Q: How can a nanobody cover a patch of greasy helix side chains, bordered by charged residues, while also satisfying the backbone of a neighbouring strand? That is the problem on this IrrE N-terminal-like domain-containing protein from Corynebacterium aquilae.

The target sequence, possibly one domain of the protein, is: MAYSAGIRIIWHNGHARGYYDNERRVISLRNGMSDREARSTLAHELGHALHGDTPTPDPVLHARQERRANEFAARLLIDPAELAVAEAAYGADTFTLARELDVSPHLIDTFRATVRTR

The starting nanobody is: QVQLVESGGGLVQPGGSLRLSCAASGFTSPVLLLAWFRQAPGKEREGVSWLVARSDSETYVDSVKDRFTISRHNANNTVYLQMNMLKPEDTAIYYCAAVVLRIGLGEIAIDIYWGQGTQVTVSS

Backbone model:
């Protein structure tokens, strides 16, 4: 037997690109982002949702939550084989790779950092 | 309709192995991700490993890296978690999860389906 708990996606104005509200089961994305940015932000917030992250005043825990969400988003959106092909074809420039793989540039950096710490 | 059924849990000594299975069926929308989560007594639910459905990309949290392997048998939509070198810290209820993108007229939502859980106990 499976249980489903839907997460609504809504849009907001303001400075934050996105947030996940665990109590209301909502992911909110900032209006006006490019499709690339919105998709990358949504993947990040889904990382919070899967881990049940809630706001914390503890900066160490907050950093851990953010790192997990970024690593989740990078792994969700970036196929390692596609990245390798793009690196071979276009070199290592983060902006170039982000454009080719249609993700926000920081996810390229995040993905590479997780692979290198093996 | 949607069903996620975990099996394979049990009692095992430290250093031992278990293989968890999750039989997944009944999806009418695209599955984005198949995952294993766990919850130890008195702790929050935490991710263990996940598989991106489109690419079969595997991810593991640091505490299980090199000990656990996630895999999928596409013919029967079964997801596995091979757990080796088990430690007492791995004691938890293990849950299978499926993340599904639901697109309807005027609405985009994410549904997360959870199985019932299977107990893994690692104890001398």
């Amino acid at each position: 037997m499976a249980y489903s708990a839907g997460i609504r996606i809504i849009w907001h104005n303001g400075h934050a690109r996105g947030y996940y509200d665990n109590e209301r089961r909502v992911i909110s994305l900032r209006n006006g982002m490019s499709d690339r940015e919105a998709r990358s932000t949504l993947a990040h917030e889904l990382g919070h949702a899967l881990h049940g992250d809630t706001p914390t005043p503890d900066p160490v825990l907050h950093a851990r939550q953010e790192r997990r969400a970024n690593e989740f988003a990078a792994r969700l959106l970036i196929d390692p084989a596609e990245l390798a092909v793009a690196e071979a074809a276009y070199g290592a420039d983060t902006f170039t790779l982000a454009r080719e793989l249609d993700v926000s540039p920081h996810l390229i950096d995040t993905f590479r950092a997780t692979v290198r710490t093996r | 309709q949607v069903q996620l059924v975990e099996s394979g849990g049990g009692l095992v000594q430290p250093g031992g192995s278990l293989r968890l299975s999750c039989a997944a069926s009944g999806f009418t929308s695209p599955v984005l991700l198949l995952a294993w989560f766990r919850q130890a007594p008195g702790k929050e639910r935490e991710g263990v490993s996940w598989l991106v459905a489109r690419s079969d990309s595997e991810t593991y949290v640091d505490s299980v890296k090199d000990r656990f392997t996630i895999s999928r048998h596409n013919a029967n939509n079964t997801v596995y978690l091979q757990m080796n070198m088990l430690k007492p810290e791995d004691t938890a209820i293990y849950y299978c999860a499926a993340v599904v993108l639901r697109i309807g007229l005027g609405e985009i939502a994410i549904d997360i389906y959870w199985g019932q859980g299977t107990q893994v106990t690692v104890s001398s």

A: The structures and binding effects here are all computed, and however plausible, none is measured. Numbering runs sequentially along each chain, without an antibody scheme. The binder's CDR3 lies along the target's N-terminal segment, making backbone hydrogen bonds, while CDR1, CDR2 and framework side chains meet the helices. Each round is compared with the parent sequence, meaning the best design so far.

Q: The first round changes S to G at position 57 in CDR2, where the serine only grazes target R75 and P80. What happens?

A: Predicted binding is about level, so the parent sequence stays. Glycine has no lasting contact, and binder R45 picks up a hydrogen bond to the backbone of target L50. The serine probably contributes little.

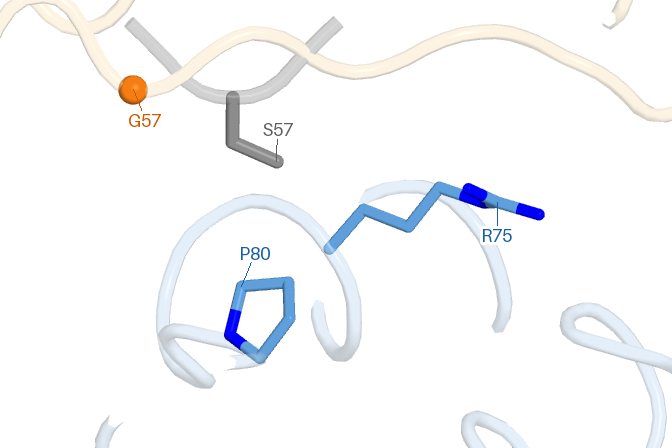
S to G at position 57 near target R75 and P80, with the old side chain gray, the new one orange and target residues blue. These views use one predicted model apiece and draw its polar contacts as dashes; the text follows the consensus of the predictions, so the two can differ.

Q: What about D to T at position 111 in CDR3? The aspartate brushes target S4, A5 and G6.

A: There is no predicted gain or loss, and the change is not kept. Threonine brushes the same residues, so the charge seems to matter little at so loose a contact.

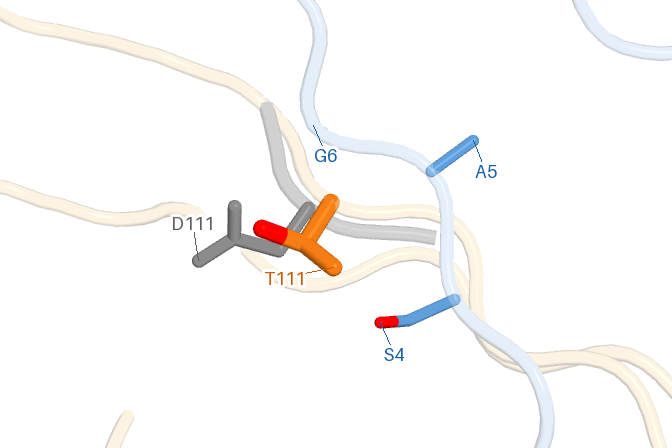
D to T at position 111, with target S4, A5 and G6.

Q: Binder Y113, also in CDR3, rests against target A2 and S4. How does Y to S at position 113 fare?

A: It is a predicted tie, and tyrosine stays. Serine hydrogen-bonds to target S4, while binder W114 settles against target Y3 and binder Q116 against target M1 and A2. These contacts may offset the loss of the ring.

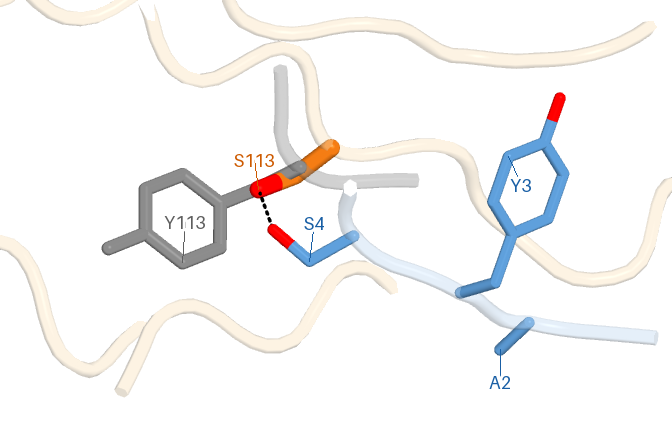
Y to S at position 113, with target A2, Y3 and S4.

Q: In CDR1, the change is L to D at position 33. The leucine sits against target F72.

A: That brings a large predicted loss and is dropped. No reliable bound arrangement emerges, so there are no new contacts to describe. A likely reason is that aspartate removes a hydrophobic contact and puts a charge against a nonpolar surface, where it must give up water with little in return.

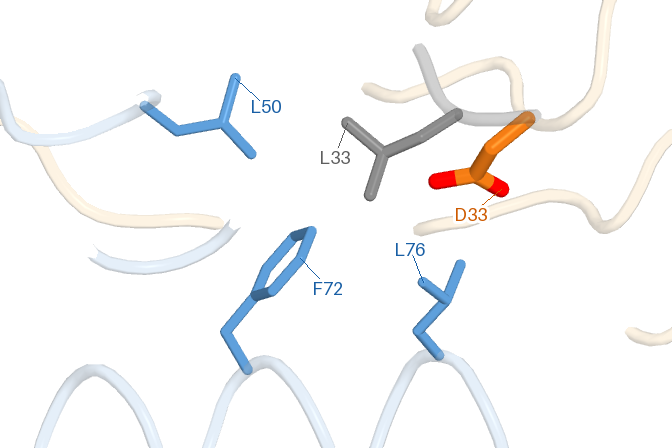
L to D at position 33, with target L50, F72 and L76.

Q: And E to D at position 58, where the CDR2 glutamate has only a glancing contact with target R75?

A: The prediction hardly moves, and the parent sequence stands. The shorter aspartate makes no persistent contact, which suggests that the glutamate's reach adds little.

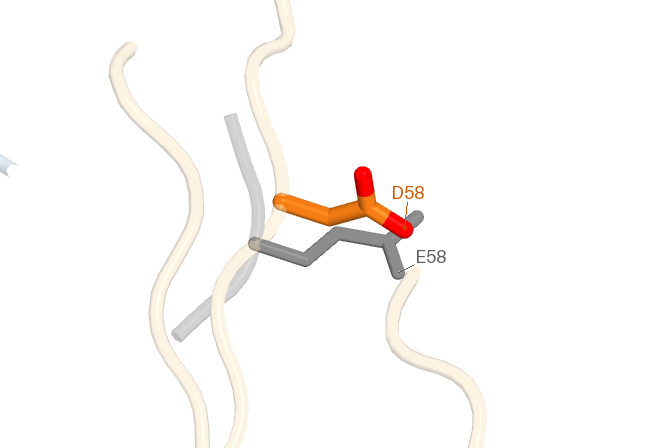
E to D at position 58, with no target residue close enough to be drawn.

Q: The next round takes S to R at position 57, the serine that skims target R75 and P80. What follows?

A: A predicted gain, and R57 enters the parent sequence. Arginine hydrogen-bonds to the backbone of target R75, L76 and I78 and lies against target D79. Elsewhere, binder E44 forms salt bridges with target R64 and R68, binder R45 bonds to the backbone of target L50, and binder V52 eases away from target L76.

A helix ends here, and helix ends typically expose carbonyl oxygens. Arginine's long, positive side chain probably reaches and caps them as serine and glycine cannot, though the new salt bridges may also help.

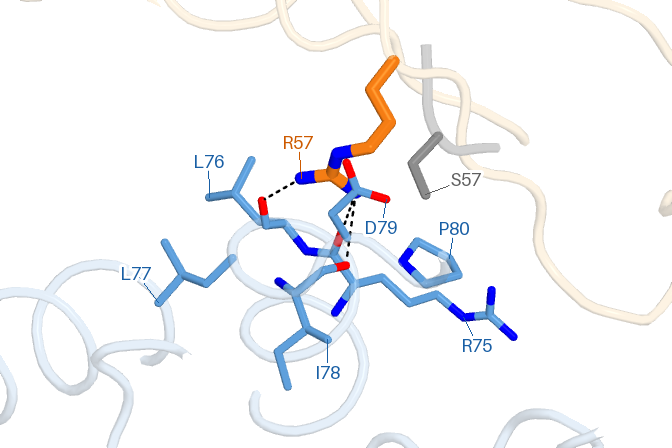
S to R at position 57, with target R75, L76, L77, I78, D79 and P80.

Q: With R57 in place, what does D to T at position 111 do? The aspartate now lightly touches target A5, G6 and I7.

A: Predicted binding is again unchanged, so aspartate remains. Threonine skims target S4, A5 and G6, and neither side chain appears to engage the strand firmly.

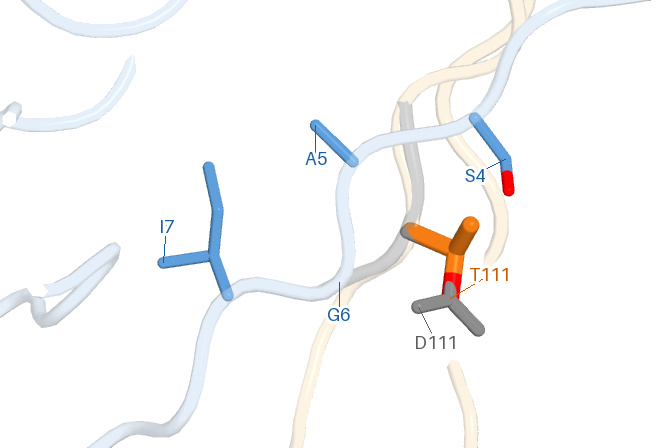
D to T at position 111, with target S4, A5, G6 and I7.

Q: This round combines L to I at position 33 with V to I at position 99. Binder L33 contacts target F72, and V99 in CDR3 contacts target L46 and L50.

A: The pair gives a large predicted loss, and neither is kept. Binder I33 meets target L76 instead of F72, while binder I99 retains target L50 but loses L46. Both residues remain hydrophobic, so shape is the likely problem: branching moves closer to the backbone at 33, and bulk grows at 99. The loss cannot be assigned to either alone.

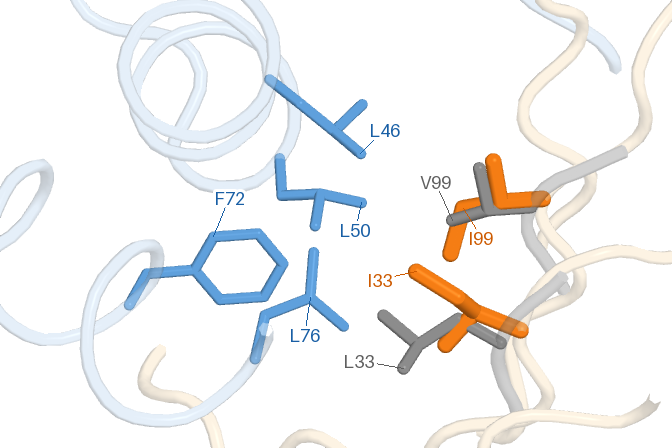
L to I at position 33 and V to I at position 99, with target L46, L50, F72 and L76.

Q: How about I to L at position 110? This CDR3 isoleucine pairs its backbone with that of target I7 and nestles against target I9 and L46.

A: The two come out even in the predictions, and isoleucine stays. Leucine keeps the backbone bond and the contact with target I9, but not L46, and binder I112 loses touch with target A49. The retained contacts seem to be enough.

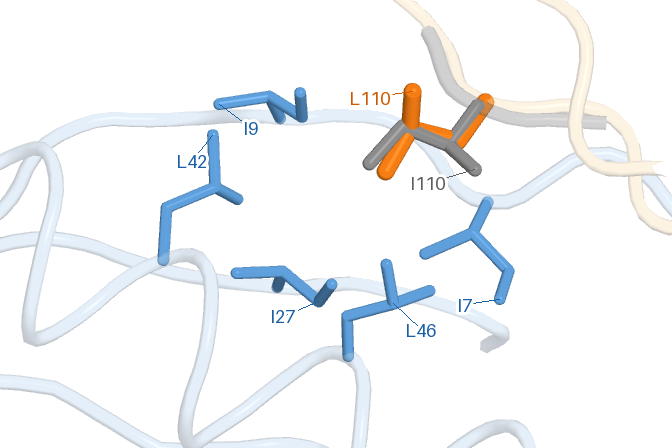
I to L at position 110, with target I7, I9, I27, L42 and L46.

Q: Nearby, the change is I to A at position 108. The isoleucine lies against target I9 and shares a backbone hydrogen bond with it.

A: No predicted difference emerges, so the parent sequence holds. Alanine preserves both interactions, suggesting that a bulky hydrophobic side chain is unnecessary here.

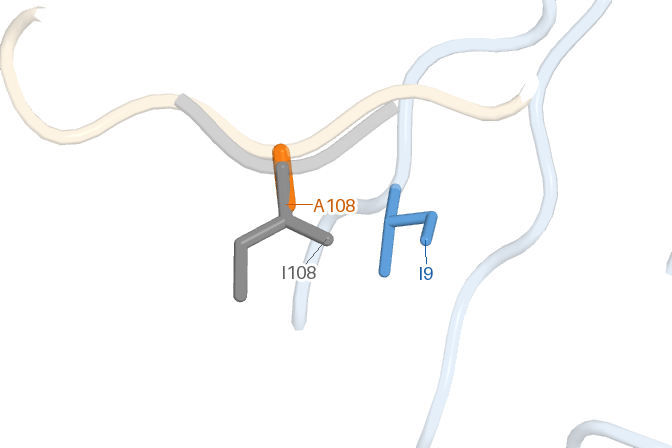
I to A at position 108, with target I9.

Q: What of I to V at position 110, where isoleucine has its backbone bond to target I7 and its contacts with I9 and L46?

A: Valine is neutral in the prediction and is not carried forward. It keeps the backbone bond and leans on target I7 instead of I9 and L46. As with leucine, the strand pairing seems to tolerate a different aliphatic shape.

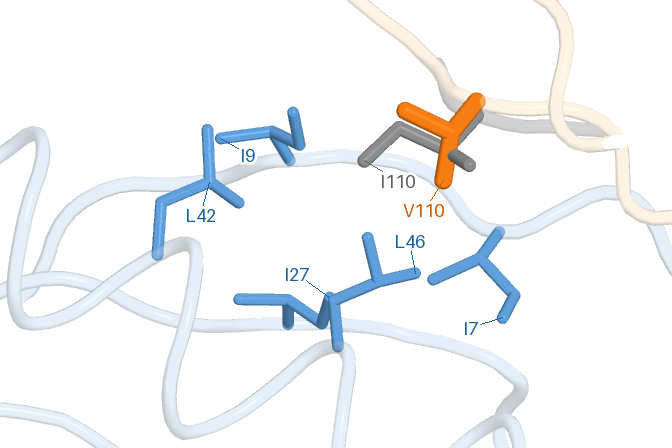
I to V at position 110, with target I7, I9, I27, L42 and L46.

Q: Then comes I to E at position 108, replacing the isoleucine that touches target I9 and bonds to its backbone.

A: This yields a predicted gain, and E108 joins the parent sequence. Glutamate makes the same backbone bond and still lies against target I9, so the contacts do not explain the result. Since alanine gives no predicted gain, glutamate's charge or polarity may help at this edge, but that is conjecture.

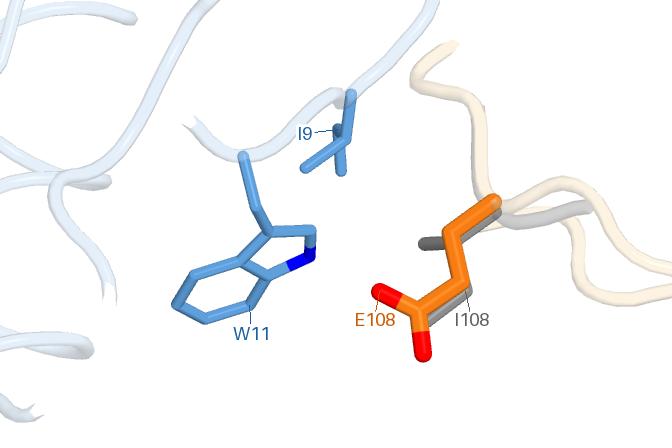
I to E at position 108, with target I9 and W11.

Q: This round pairs V to I at position 52 in CDR2 with A to I at position 109 in CDR3. The valine just reaches target L76, and the alanine grazes target I7, R8 and I9.

A: Together they produce a predicted gain, and both pass into the parent sequence. Binder I52 presses against target L76 and binder I109 against target G6, although binder I110 loses its contact with target L46. The larger side chains plausibly fill loose spots, and glycine's lack of a side chain leaves room for a neighbour. Neither change is tested alone, so their shares are unknown.

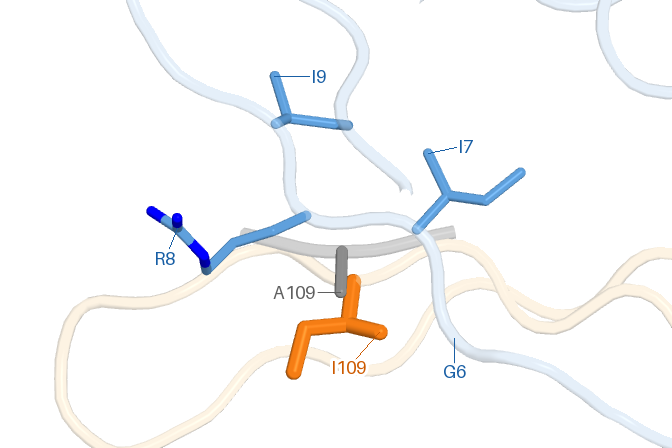
A to I at position 109, with target G6, I7, R8 and I9.

Q: On this parent sequence, binder I110 has its backbone bond to target I7 and touches I9. What does I to L at position 110 do here?

A: It leaves predicted binding about where it is, and isoleucine is retained. Leucine reproduces both interactions, which probably accounts for the tie.

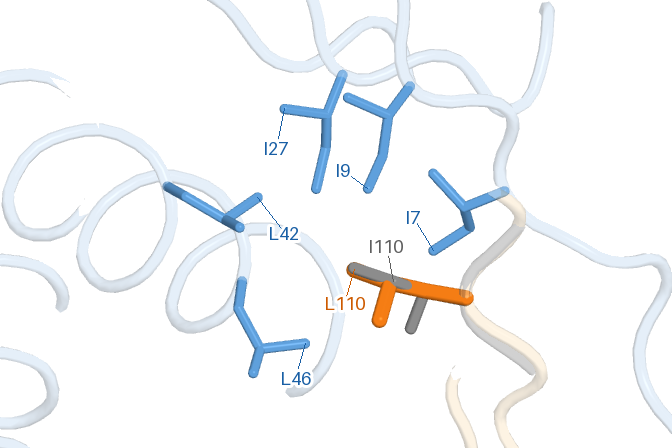
I to L at position 110, with target I7, I9, I27, L42 and L46.

Q: And D to G at position 56 together with I to L at position 110? The CDR2 aspartate has no lasting target contact, and the isoleucine meets target I7 and I9 as before.

A: The combination shows neither a predicted gain nor a loss, and is set aside. Glycine also stays clear of the target, and leucine keeps isoleucine's interactions. Binder D62 gains a contact with target R118, while binder V99 loses target L50. Position 56 appears peripheral.

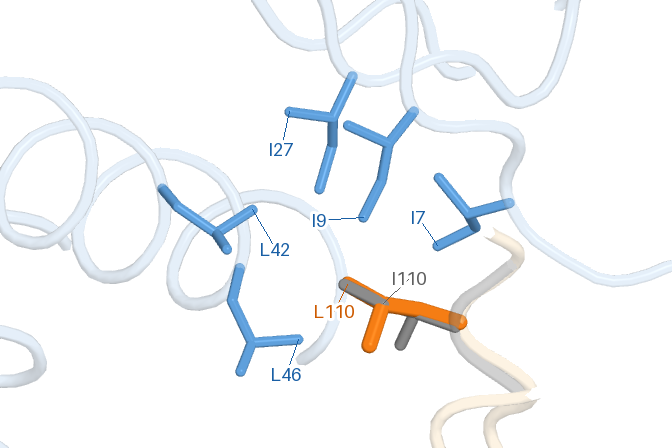
I to L at position 110, with target I7, I9, I27, L42 and L46.

Q: Which design is best overall?

A: The one carrying I52, R57, E108 and I109. It shows a large predicted gain over the start, with a confidently modelled interface.

Its sequence is: QVQLVESGGGLVQPGGSLRLSCAASGFTSPVLLLAWFRQAPGKEREGVSWLIARSDRETYVDSVKDRFTISRHNANNTVYLQMNMLKPEDTAIYYCAAVVLRIGLGEEIIDIYWGQGTQVTVSS

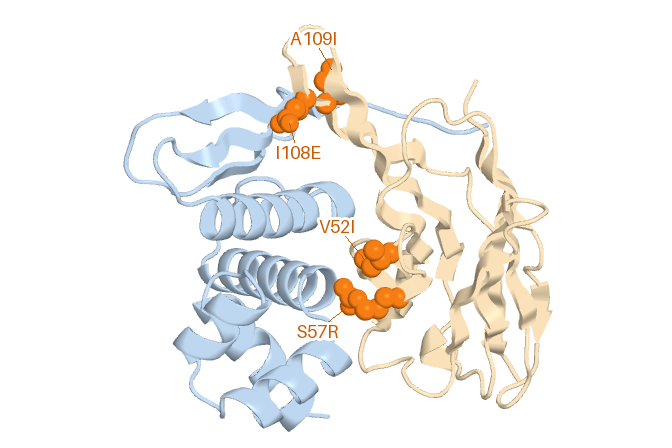
The whole final complex, with the target pale blue, the binder pale orange and the side chains that differ from the start as orange spheres.

Q: So what does this target want from a binder?

A: On the helices, the predictions favor well-fitted hydrophobic side chains: binder L33 and W50 on target F72, I52 on target L76, V99 on target L46 and L50, and F37 and I112 on target L50. At the border they favor arginine at binder position 57, reaching the backbone of target R75, L76 and I78. The modelled interface also pairs binder E44 with target R64 and R68, and binder D62 with target R75, though neither acid is tested by a change.

Along the target's N-terminal segment, the predictions favor backbone pairing, from binder E108 to target I9, I110 to target I7, and W114 to target Y3. Glutamate is preferred at binder position 108, isoleucine at 109 does well alongside I52, and 110 accepts isoleucine, leucine or valine. Binder positions 56, 58, 111 and 113 tolerate the changes tried. The predictions argue against aspartate at 33 and against isoleucines at 33 and 99 together, so the hydrophobic patch seems to demand a matching shape as well as matching chemistry.